# Shaping an antibody interface with nitrogen regulatory protein P-II

Target, nitrogen regulatory protein P-II: MKKVEAIIHSYKIEEVKLALVNVGIIGMTISELKGFGSQKGVTTRYRGSEYKVEFLPKIKVEIVVDDEQADYIVQQISLAARTGEIGDGKIFVRPINNVIRIRTNEQGIAAM

Starting antibody Fv: VH: QITLKESGPTLVKPTQTLTLTCTFSGFSSSKSGVIISWIRQPPGKALEWLASIFSKKFKSYNPSLKSRLTVTKDTSKNQVVLTMTNMDPVDTATYYCARKDETSNHYWGQGTLVTVSS VL: DIQMTQSPSSLSTSVGDRVTITCRASQDISFHLAWYQQKPGKAPKLLIYDAKKLQSGVASRFSGSGSGTDFTFTISSLQPEDVATYFCQQNNANIITFGQGTKLEIK

The site is mostly helical, taking in target residues from Lys12 to Ile25 and from Glu68 to Thr83. In the starting design, the heavy-chain binding loops (CDRs) cover target Val23, Tyr72 and Leu79, while the light-chain loops reach target Glu15, Leu18, Asn22 and Arg82.

All structures and binding outcomes here come from computation, not experiment. Numbering is sequential along each chain, rather than following an antibody scheme. Each round tests a replacement on the running best, and only improvements carry forward.

## Around target Leu79, Val23 and Glu15

Round 1. Does heavy-chain p.Glu102Met strengthen, weaken or preserve binding?

Result: Weakens it greatly, by this prediction. The CDR-H3 glutamate only grazes target Gln75 and Leu79, and the methionine variant cannot be placed reliably on the target. Losing the charge may matter, but such faint contacts do not explain the drop.

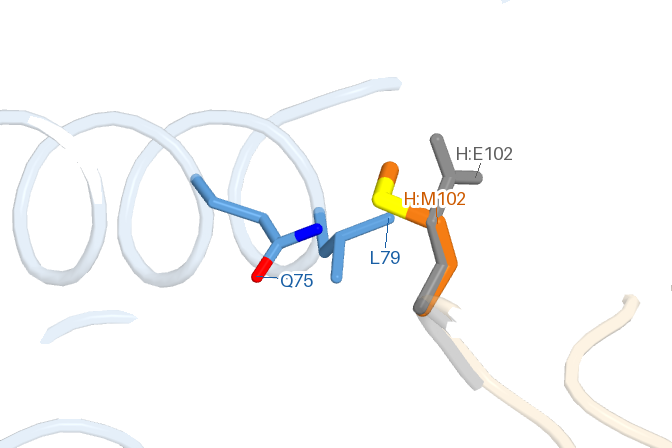
Heavy-chain p.Glu102Met is overlaid on the earlier pose, with the old side chain gray, the new one orange, and target Gln75 and Leu79 blue. Throughout, dashed lines are the polar contacts of just the one model drawn; some don't hold up in repeat predictions, and the text doesn't count them.

Round 2. Does the heavy-chain p.Ser60Gly variant gain or lose affinity?

Result: It loses a great deal of predicted affinity. The CDR-H2 serine rests against target Val23, while glycine yields no dependable model of the complex. Removing the side chain probably sacrifices that fit and may loosen the backbone.

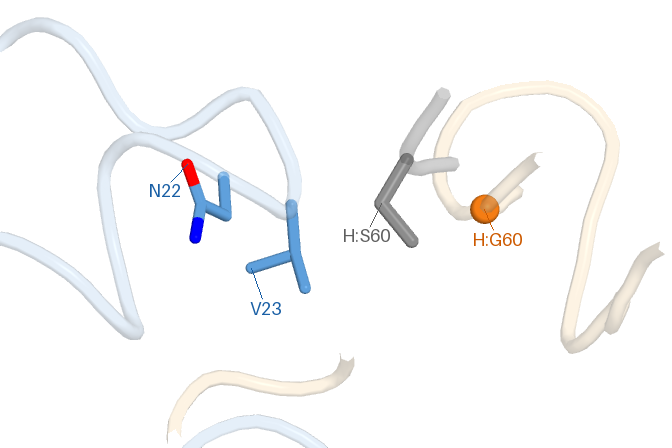
Heavy-chain p.Ser60Gly appears beside target Asn22 and Val23.

Round 3. What does light-chain p.Asn92Ser do to predicted binding?

Result: Improvement. Both asparagine and the smaller serine merely brush target Glu15 from CDR-L3, so their contacts leave the gain unexplained. Serine enters the running best.

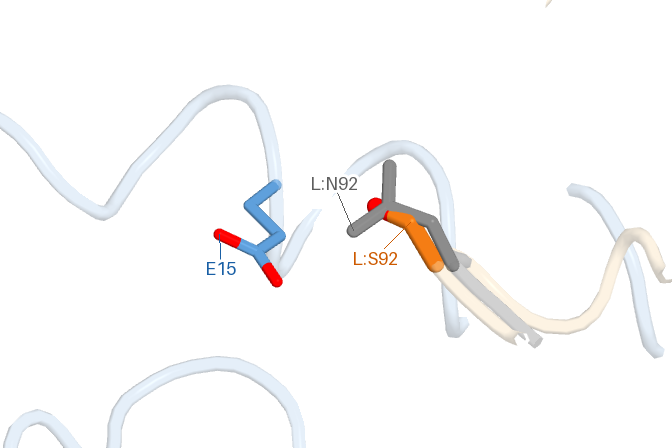
Light-chain p.Asn92Ser is shown with target Glu15.

Round 4. Could heavy-chain p.Ser60Thr give the binder a tighter hold?

Result: No, a looser hold is predicted. Threonine keeps serine's contact with target Val23 and also meets target Asn22. Its extra methyl group may fit awkwardly here, so an added contact need not be a benefit.

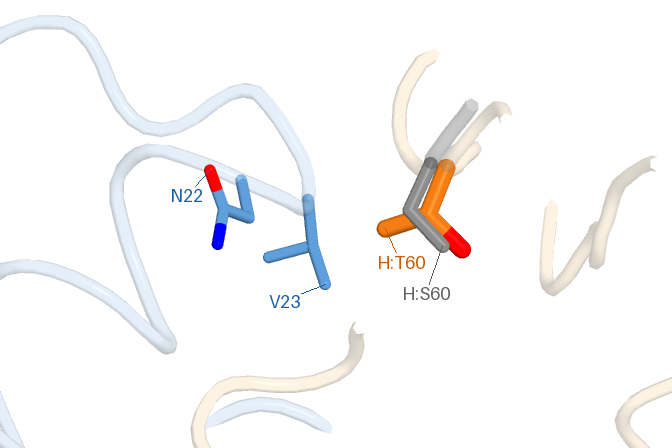
Heavy-chain p.Ser60Thr is shown with target Asn22 and Val23.

Round 5. Is heavy-chain p.Thr103Trp expected to strengthen, weaken or preserve binding?

Result: Weaken it sharply, by this estimate. The CDR-H3 threonine lies against target Leu79, but tryptophan leaves the binding arrangement uncertain. A large aromatic group may not fit where the compact threonine sits.

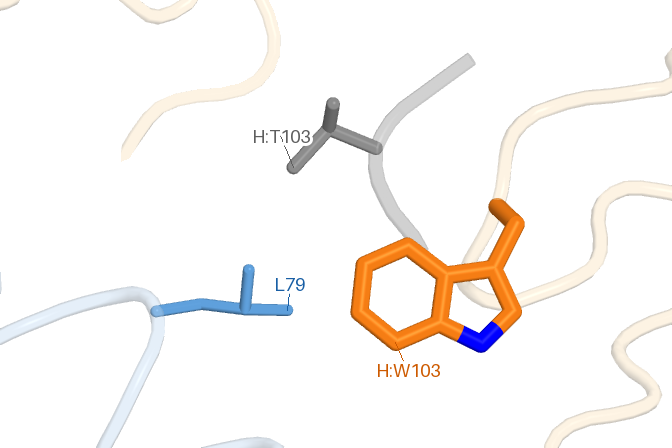
Heavy-chain p.Thr103Trp is overlaid on the earlier pose near target Leu79.

Round 6. Is affinity gained or lost with heavy-chain p.Ser60Glu?

Result: Much of the predicted affinity is lost. Serine's contact with target Val23 gives way to a complex that cannot be modelled with confidence. A longer, charged side chain plausibly suits this nonpolar neighbour poorly. Together with glycine and threonine, it suggests a narrow size preference.

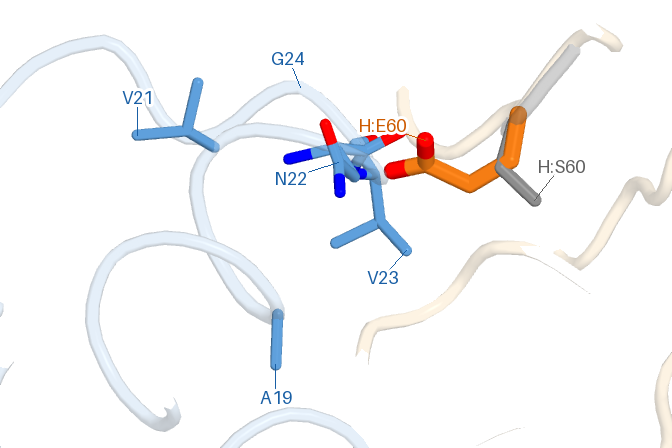
Heavy-chain p.Ser60Glu is overlaid on the earlier pose near target Ala19, Asn22 and Val23.

## Around target Asn22, Tyr72 and Leu79

Round 7. Which word describes the predicted effect of light-chain p.Ile95Val on binding?

Result: Decline. Both side chains touch target Asn22 from CDR-L3, but light-chain Phe31 loses the contact with target Thr83 that it has in the running best. Valine, one carbon smaller, may fill the space less well.

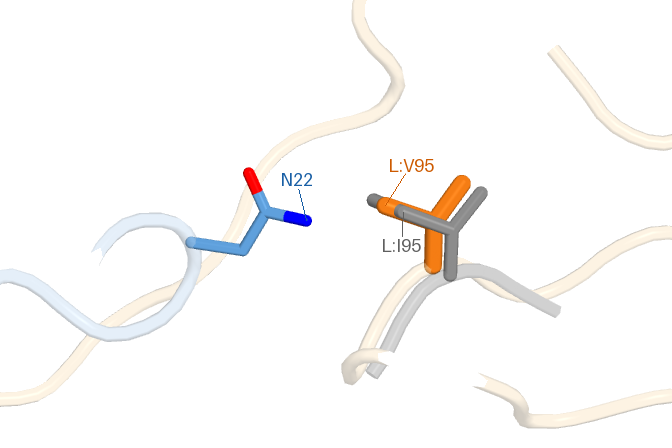
Light-chain p.Ile95Val appears beside target Asn22.

Round 8. Could heavy-chain p.Ile35Leu tighten the hold on the target?

Result: No, the modelled hold is far looser. The CDR-H1 isoleucine sits against target Tyr72, whereas the leucine variant has no trustworthy placement. These side chains share size and hydrophobicity, so the position of the branch probably matters.

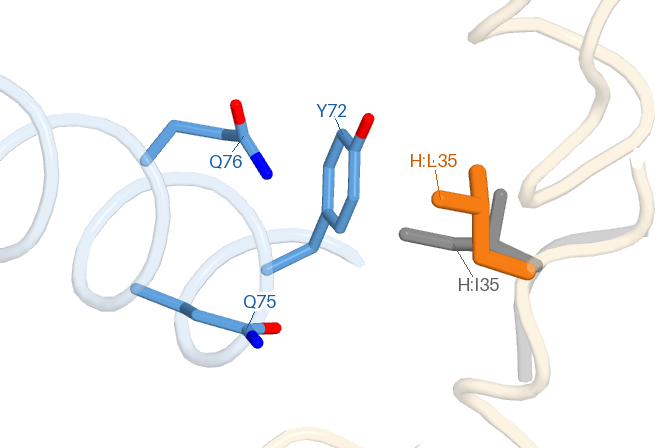
Heavy-chain p.Ile35Leu is shown with target Tyr72, Gln75 and Gln76.

Round 9. Does heavy-chain p.Thr103Phe strengthen, weaken or preserve binding?

Result: Weakens it greatly, as computed. Threonine meets target Leu79, but phenylalanine finds no lasting partner on the target, and light-chain Phe31 parts from target Thr83. As with tryptophan, aromatic bulk seems poorly accommodated.

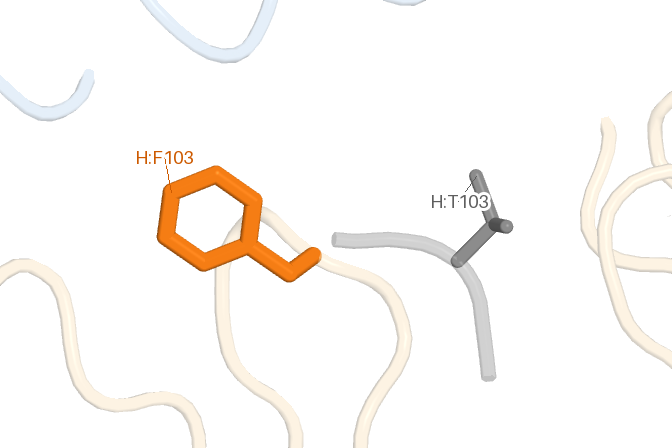
Heavy-chain p.Thr103Phe is shown with the old binder overlaid on the new pose and no target residue close enough to draw.

Round 10. Does the heavy-chain p.Ile35Phe variant gain or lose affinity?

Result: Predicted affinity falls steeply. Isoleucine contacts target Tyr72, and although aromatic rings can stack, phenylalanine produces no reliable complex. Alongside leucine, this suggests that hydrophobicity cannot substitute for isoleucine's shape.

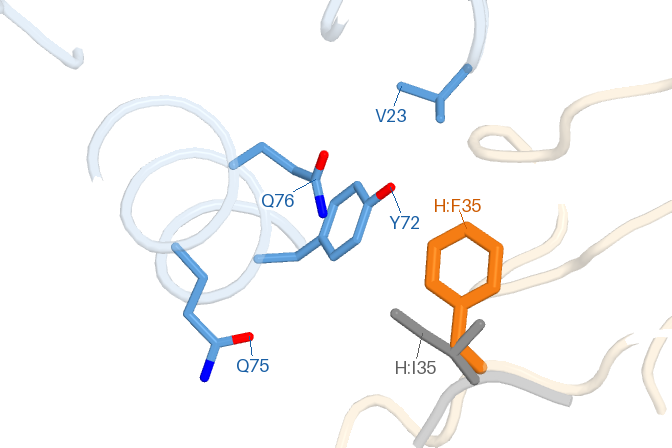
Heavy-chain p.Ile35Phe appears with target Val23, Tyr72, Gln75 and Gln76.

Round 11. What is the predicted binding consequence of light-chain p.Ile95Arg?

Result: Decline. Arginine touches target Asn22 as isoleucine does, but light-chain Ala93 no longer rests on target Ala19. The long, charged side chain may disturb the seating of CDR-L3.

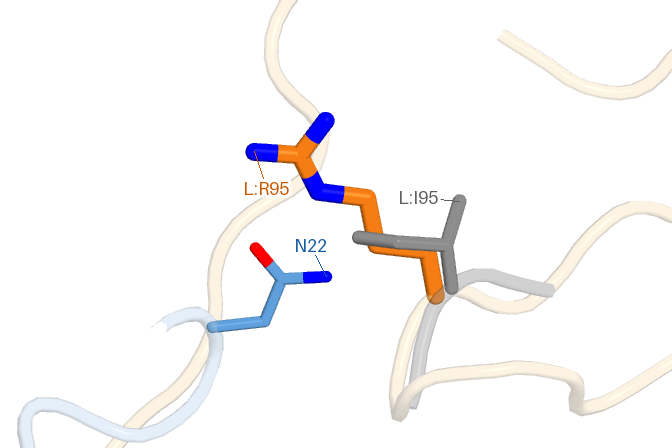
Light-chain p.Ile95Arg is shown with target Asn22.

## The light-chain loops CDR-L2 and CDR-L3

Round 12. Could light-chain p.Lys53Thr give a tighter hold?

Result: No, the predicted hold stays similar. Neither residue at this CDR-L2 position engages the target consistently, which probably explains why size and charge matter little. The running best keeps lysine.

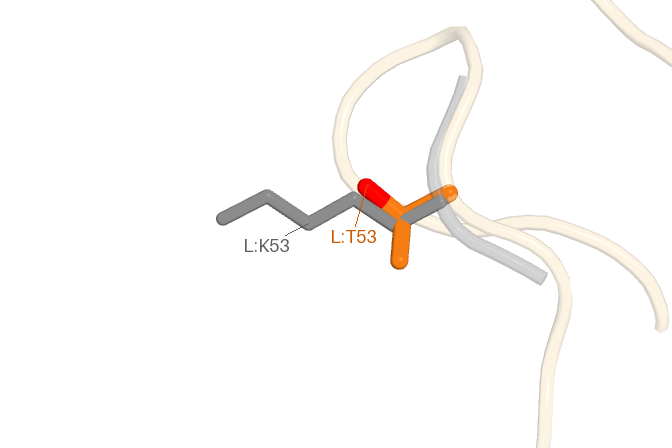
Light-chain p.Lys53Thr is shown with no target residue near enough to draw.

Round 13. Does light-chain p.Ser92Trp strengthen, weaken or preserve binding?

Result: Strengthens it, by this prediction. Serine only skims target Glu15, whereas tryptophan hydrogen-bonds to it and lies against both it and target Leu18. The indole ring combines an NH donor with a broad nonpolar face, which likely outweighs the lost contact between light-chain Phe31 and target Thr83. Tryptophan replaces serine in the running best.

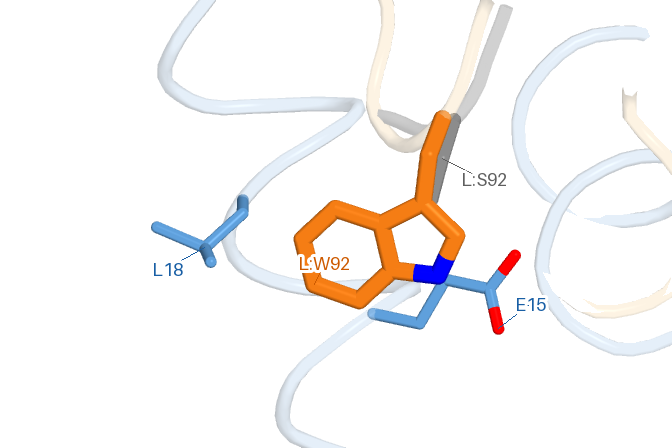
Light-chain p.Ser92Trp appears with target Glu15 and Leu18.

Round 14. Is affinity gained or lost with light-chain p.Ile95Phe?

Result: A large loss is predicted. Phenylalanine retains isoleucine's contact with target Asn22. Elsewhere, heavy-chain Glu102 gains a salt bridge to target Arg82 and light-chain Phe31 regains target Thr83, but heavy-chain Phe58 and Ser60 both lose target Val23. The ring may shift the binder away from more valuable packing.

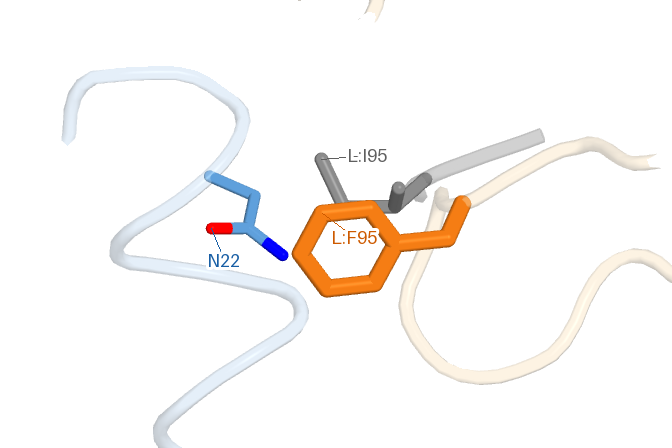
Light-chain p.Ile95Phe appears beside target Asn22.

## The heavy-chain loops CDR-H1 and CDR-H2

Round 15. Which word sums up the predicted effect of heavy-chain p.Gly33Ile on binding?

Result: Improvement. Glycine makes no persistent target contact, while isoleucine reaches from CDR-H1 to target Asp71, Tyr72 and Gln75. Its branched hydrocarbon side chain probably fills unused space against the helix. Isoleucine joins the running best.

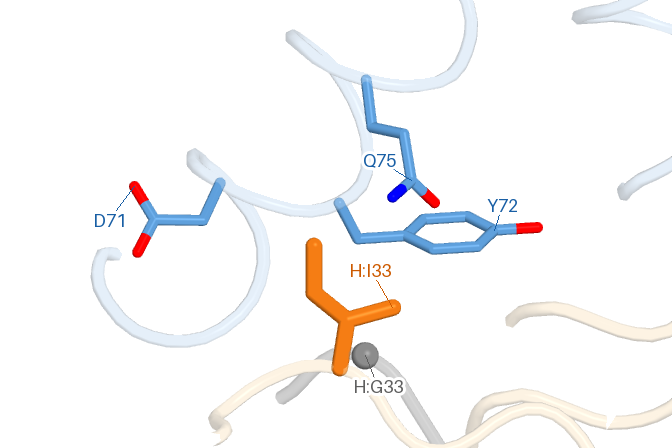
Heavy-chain p.Gly33Ile is shown with target Asp71, Tyr72 and Gln75.

Round 16. Could heavy-chain p.Phe58Trp tighten the binder's hold?

Result: No, a much looser hold is expected. The CDR-H2 phenylalanine nestles among target Val23, Ile25, Gln69, Tyr72 and Ile73. With tryptophan, no convincing bound arrangement emerges, suggesting that this largely hydrophobic pocket cannot take the larger ring system.

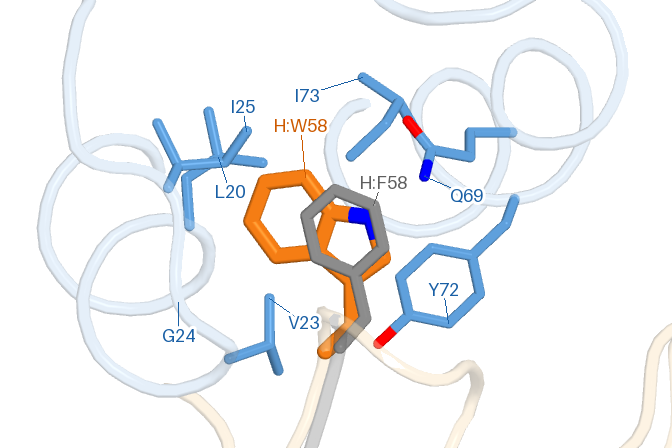
Heavy-chain p.Phe58Trp is overlaid on the earlier pose near target Val23, Ile25, Gln69, Tyr72 and Ile73.

## The whole interface

The overall best design carries heavy-chain p.Gly33Ile + light-chain p.Asn92Trp, the latter reached by way of serine. Its interface is modelled with confidence, and its predicted binding is far better than that of the starting design.

Final design: VH: QITLKESGPTLVKPTQTLTLTCTFSGFSSSKSIVIISWIRQPPGKALEWLASIFSKKFKSYNPSLKSRLTVTKDTSKNQVVLTMTNMDPVDTATYYCARKDETSNHYWGQGTLVTVSS VL: DIQMTQSPSSLSTSVGDRVTITCRASQDISFHLAWYQQKPGKAPKLLIYDAKKLQSGVASRFSGSGSGTDFTFTISSLQPEDVATYFCQQNWANIITFGQGTKLEIK

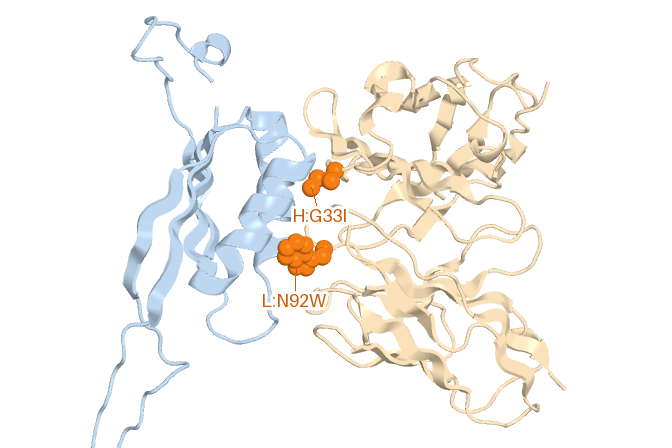
The final complex shows the target in pale blue, the binder in pale orange, and side chains that differ from the start as orange spheres.

## What this target wants from a binder

Around target Val23 and Tyr72, the predictions favor closely fitted side chains: branched, hydrophobic heavy-chain Ile33 and Ile35, aromatic heavy-chain Phe58, and small heavy-chain Ser60. Beside target Glu15 and Leu18, they favor light-chain Trp92, which both packs and donates a hydrogen bond. Against target Asn22, light-chain Ile95 fares better than the smaller, charged or aromatic alternatives tried.

In CDR-H3, they favor keeping heavy-chain Glu102 and Thr103, although in the final model it is the glutamate that rests on target Leu79. Heavy-chain Lys59 and light-chain His32, Ala93 and Asn94 supply hydrogen bonds, and heavy-chain Phe54 and light-chain Phe31 add packing, but alternatives at these positions are untested.

The predictions argue against aromatic bulk at heavy-chain 35 and 103 or light-chain 95, a larger ring at heavy-chain 58, methionine at heavy-chain 102, and even modest changes of shape at heavy-chain 35 and 60. They favor adding bulk where a small residue has little contact and the target lies within reach, while preserving the packing that already fits.